Binder design against a Magnoliopsida ADF-H domain-containing protein

The target is an ADF-H domain-containing protein from Magnoliopsida.

Target sequence: MAMAFKMATASMWVTDECKNSFMEMKWKKVHRYIVFKIDERSQMLTVDKVGGAGECYGDLAAALPEDGCRYAVFDFDFITVDNCRKSKIFFIAWAPSGSRIRDKILYATSKDGLRKALDGIHYELQATDPTEMGFDVIKDRVK

Starting minibinder: QLEYELRMKKDNLEYLKILRRFLIIKIARTESSEKKAEYKRQLAEKIAEIAQTEREIAELEAALQ

Every structure and binding effect here is computed rather than measured.

The first design, Y15→K + L19→I, is predicted to impair binding. In the starting binder, Y15 lies against target Y57, A61, P130, M133, G134 and F135 and hydrogen-bonds to the P130 backbone, while L19 touches target P130 and T131. The variant cannot be placed reliably. Lysine's charge may suit this largely nonpolar patch poorly, but either substitution could be responsible.

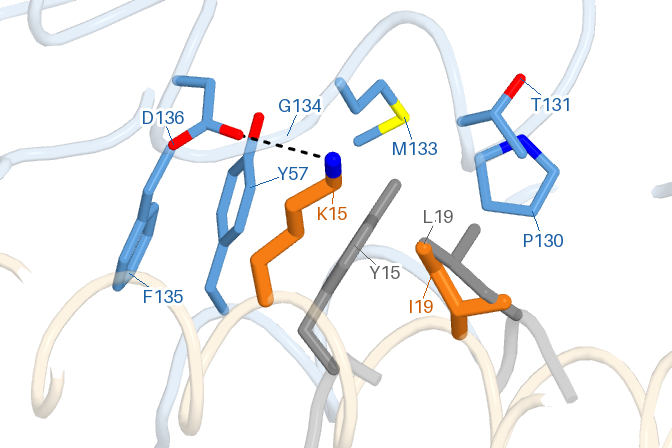
Y15→K + L19→I near target Y57, P130 and F135, with old side chains gray, new ones orange and target residues blue. Here and below, any dashes link polar atoms that lie close in one sampled model; the text counts only contacts that most of the models share.

With Y15→Q alone, predicted affinity falls, and no dependable complex emerges. Glutamine can form hydrogen bonds, but probably cannot replace the ring's broad packing surface.

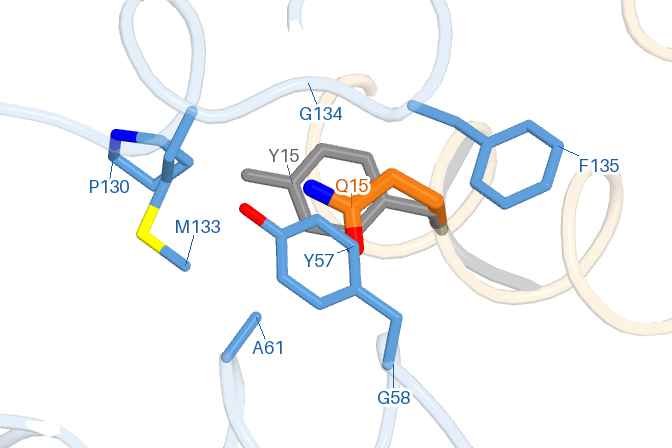
Y15→Q beside target Y57, P130 and F135.

Y15→H decreases predicted affinity too. Its binding geometry is uncertain, but histidine's smaller, more polar ring may fill the site less well. The starting binder remains the current lead.

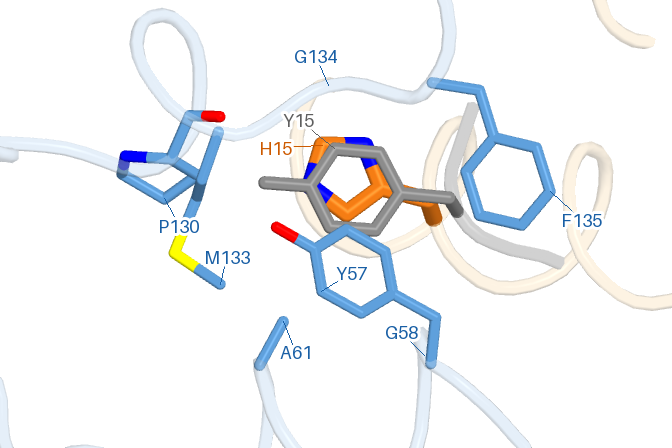
Y15→H beside target Y57, P130 and M133.

N12→G + Y15→M + R29→H leaves predicted affinity about the same, and the current lead stays. Methionine reaches the same target residues as tyrosine without the hydrogen bond, suggesting that nonpolar packing is much of tyrosine's contribution. G12 only grazes target F135, and H29 gives up arginine's salt bridge to target E66. New contacts from binder D11 to target F135 and binder E14 to target C56 may offset the losses.

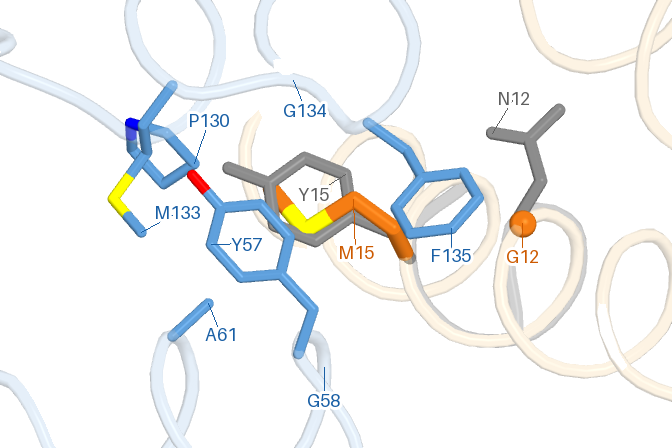
Y15→M and N12→G near target Y57, P130 and F135.

Q1→S + Y4→V + N12→W is predicted to impair binding. Binder Q1 has little contact to lose, but Y4 rests on target D77, F78 and I79 and hydrogen-bonds to the D77 backbone, and N12 touches target F135. Without a reliable model of the variant, lost contacts at position 4 cannot be separated from possible crowding at 12.

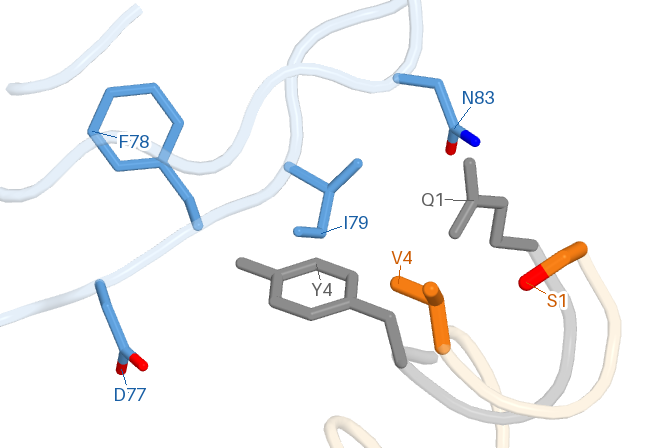
Y4→V and Q1→S near target D77, F78, I79 and N83.

Predicted affinity falls with Y4→E + Y15→W + R29→M. The new arrangement is unresolved, but each substitution has a plausible cost. Glutamate could repel target D77, tryptophan may be too large for the tyrosine site, and methionine cannot form a salt bridge with target E66.

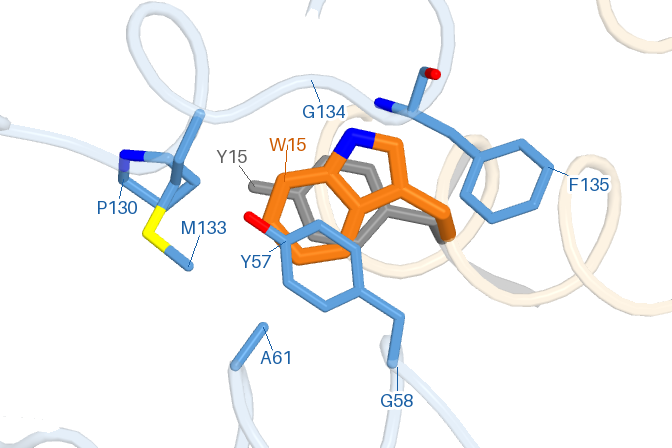
Y15→W beside target Y57, P130 and F135.

For Y4→Q + Q42→V, predicted affinity decreases, again without a trustworthy placement. Q42, on the binder's second helix, only brushes target T131, so losing the Y4 ring seems the likelier cause, though it is not isolated.

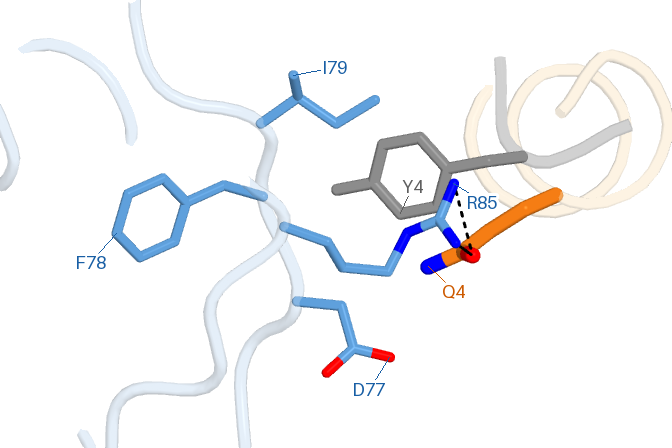
Y4→Q near target D77, F78, I79 and R85.

With I25→R, predicted affinity rises sharply. Isoleucine at this position on the binder's first helix has no stable target contact, whereas arginine forms a salt bridge with E66 in a target loop. Its length and positive charge probably bring an unused position into the interface. This design becomes the current lead.

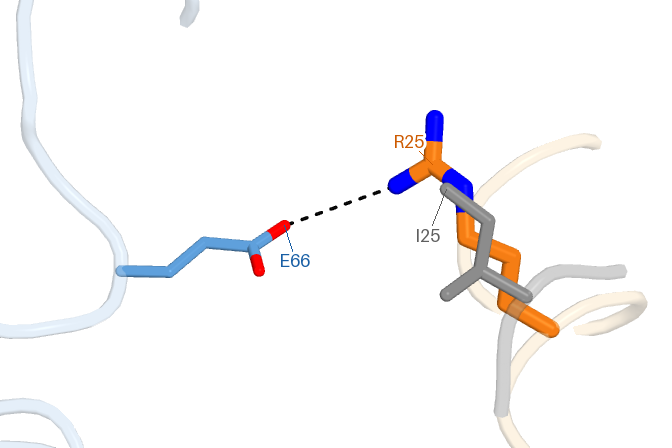
I25→R beside target E66.

Y15→H + I18→V is predicted to impair binding greatly. Histidine keeps target Y57 and G134 and hydrogen-bonds to the M133 backbone, but loses tyrosine's packing against A61, P130 and F135. Binder position 18 shifts from target G58 to A61, A62 and P130. Reduced coverage at 15 is a likely cause, consistent with histidine's earlier result.

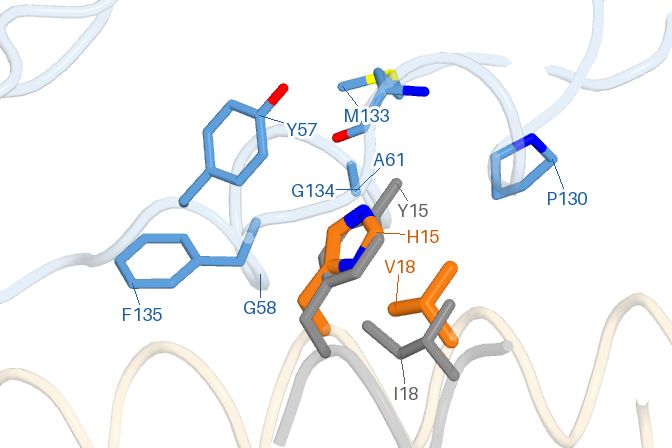
Y15→H + I18→V near target Y57, A61, P130 and M133.

Y4→V + L23→W increases predicted affinity, and both enter the current lead. Valine gives up tyrosine's contacts with the target strand at D77 to I79. Tryptophan, however, packs against target T131, which leucine hardly reaches, and binder R29 regains its salt bridge to target E66. These gains plausibly outweigh the loss, although neither substitution is tested alone.

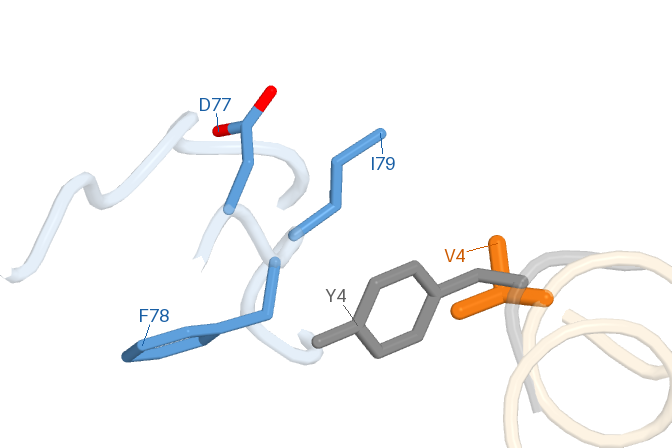
Y4→V beside target D77, F78 and I79.

Predicted affinity falls steeply with Y15→N. Asparagine touches target G134 and F135 and hydrogen-bonds to the F135 backbone, but leaves Y57, A61, P130 and M133, which probably accounts for much of the drop. Elsewhere, binder R29 loses target E66, while binder R7 pairs with target D77 but nears the like charge of target R85.

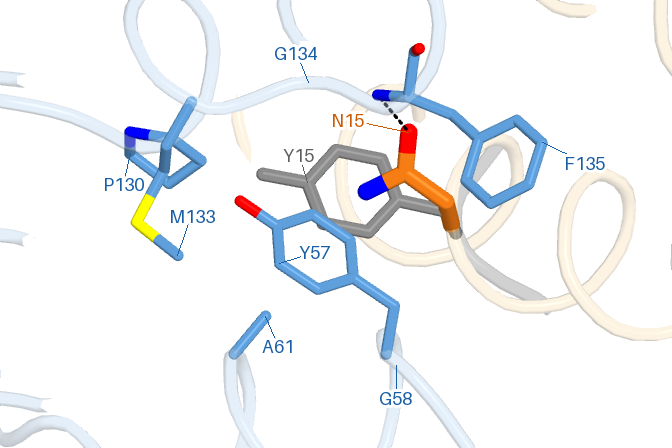
Y15→N beside target Y57, P130, G134 and F135.

D11→G + N12→E + I18→F is predicted to impair binding. The contacts do not readily explain this: E12 gains a salt bridge to target K139, and F18 trades target G58 for A61 and A62 while keeping P130. Glycine may destabilize the helix, and binder R7 and K9 now sit near the positive target residues R85 and K139, respectively.

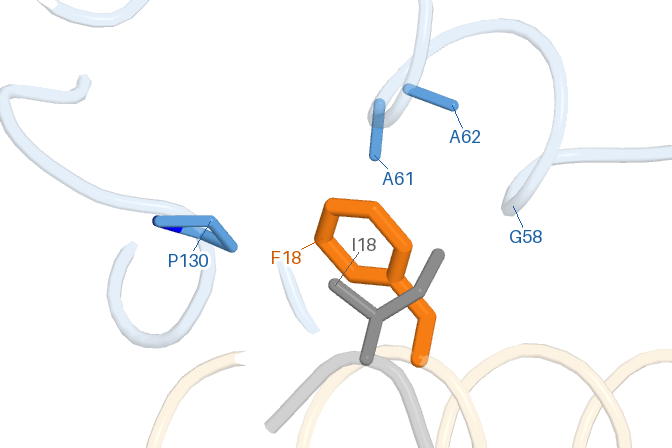
I18→F near target G58, A61, A62 and P130.

R25→E leaves predicted affinity essentially unchanged, so the current lead keeps arginine. A salt bridge to target E66 gives way to neighboring negative charges, which would ordinarily be costly. Binder R29 also pairs with E66 in the current lead and may make R25 dispensable, but the contrast with the large gain from I25→R is not fully explained.

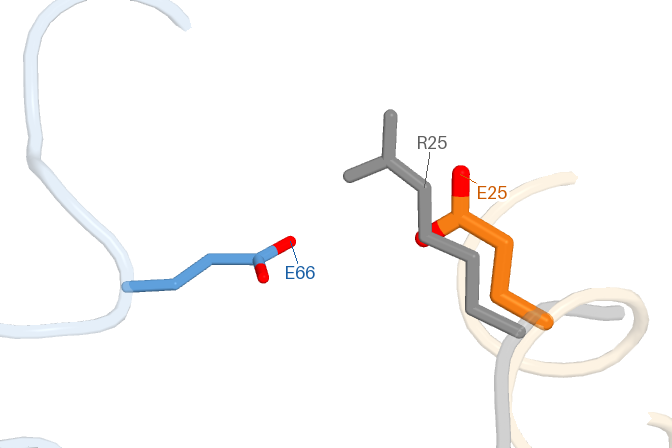
R25→E beside target E66.

With E14→S + Y15→N + I18→V, predicted affinity rises, giving a new current lead. Unlike E14, which has no stable contact, S14 hydrogen-bonds to the target G58 backbone. N15 again bonds to the target F135 backbone and now also touches Y57, while V18 sits against target G58 and A61. Binder D11 gains packing and a backbone hydrogen bond at target Y57, and binder M8 reaches target F76. Since Y15→N alone is strongly unfavorable, the smaller side chains probably work together, perhaps letting the helix settle closer.

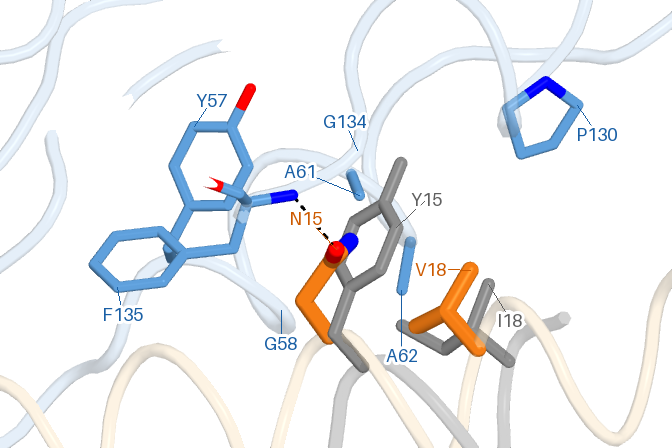
Y15→N and I18→V near target Y57, G58, A61 and F135.

V4→E + S14→W sharply decreases predicted affinity and yields no reliable complex. In the current lead, V4 has come to rest on target F78, I79 and R85, and S14 lies against the target backbone at G58. Glutamate may disturb the first contact, and tryptophan probably has too little room at the second.

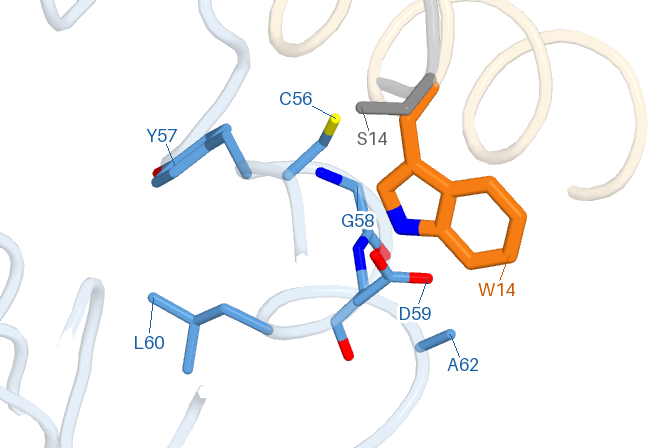
S14→W laid onto the earlier design's pose, near target Y57, G58 and D59.

R7→L + D11→N is predicted to impair binding severely. Binder D11 now forms a salt bridge with target R32 besides its Y57 and F135 contacts, and neutral asparagine cannot keep that charge pair. Leucine removes R7's repulsion with target R32 and R85, but may sacrifice its packing on R32 and D77. The variant's placement is uncertain, so the lost salt bridge is only a plausible cause.

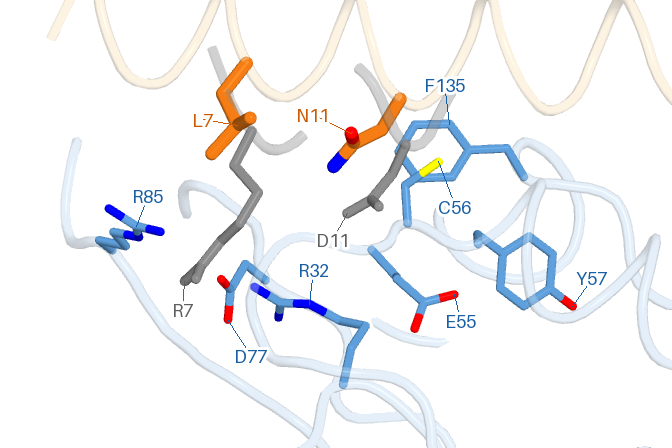
R7→L + D11→N near target R32, Y57, D77 and R85.

The best design overall carries Y4→V + E14→S + Y15→N + I18→V + L23→W + I25→R. Its predicted affinity is far above that of the starting binder, and its interface is modelled with confidence.

Final sequence: QLEVELRMKKDNLSNLKVLRRFWIRKIARTESSEKKAEYKRQLAEKIAEIAQTEREIAELEAALQ

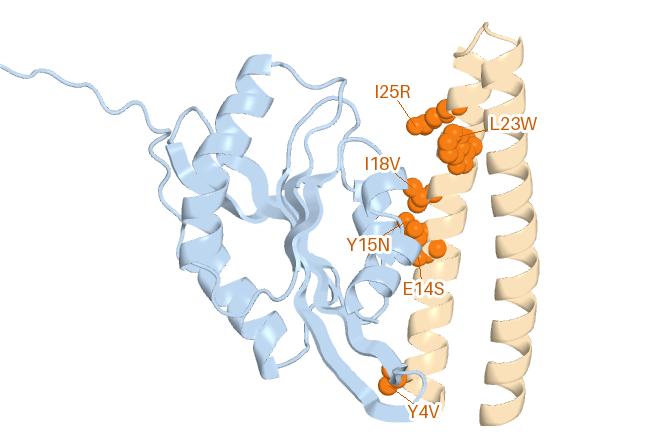
The final complex, with the target pale blue, the binder pale orange and side chains that differ from the start as orange spheres.

Against this target, the predictions favor one helix bearing a long, mostly nonpolar strip. Binder V4 and M8 cover the target strand around F76, F78 and I79, V18 meets target G58 and A61, and L19, F22 and W23 cover target D129 to T131. Charged side chains complete the interface: an acid at binder position 11 for target R32, and arginine at 25 and 29 for target E66, though both arginines may not be needed.

At the center, the predictions favor either a large side chain such as tyrosine or methionine at binder position 15 or, better, the compact set of S14, N15 and V18, with its hydrogen bonds to the target backbone. They argue against placing a smaller polar residue at 15 on its own. Less certainly, since the evidence comes from combined substitutions, they also argue against bulk at 14, glutamate at 4 and removing the acid at 11.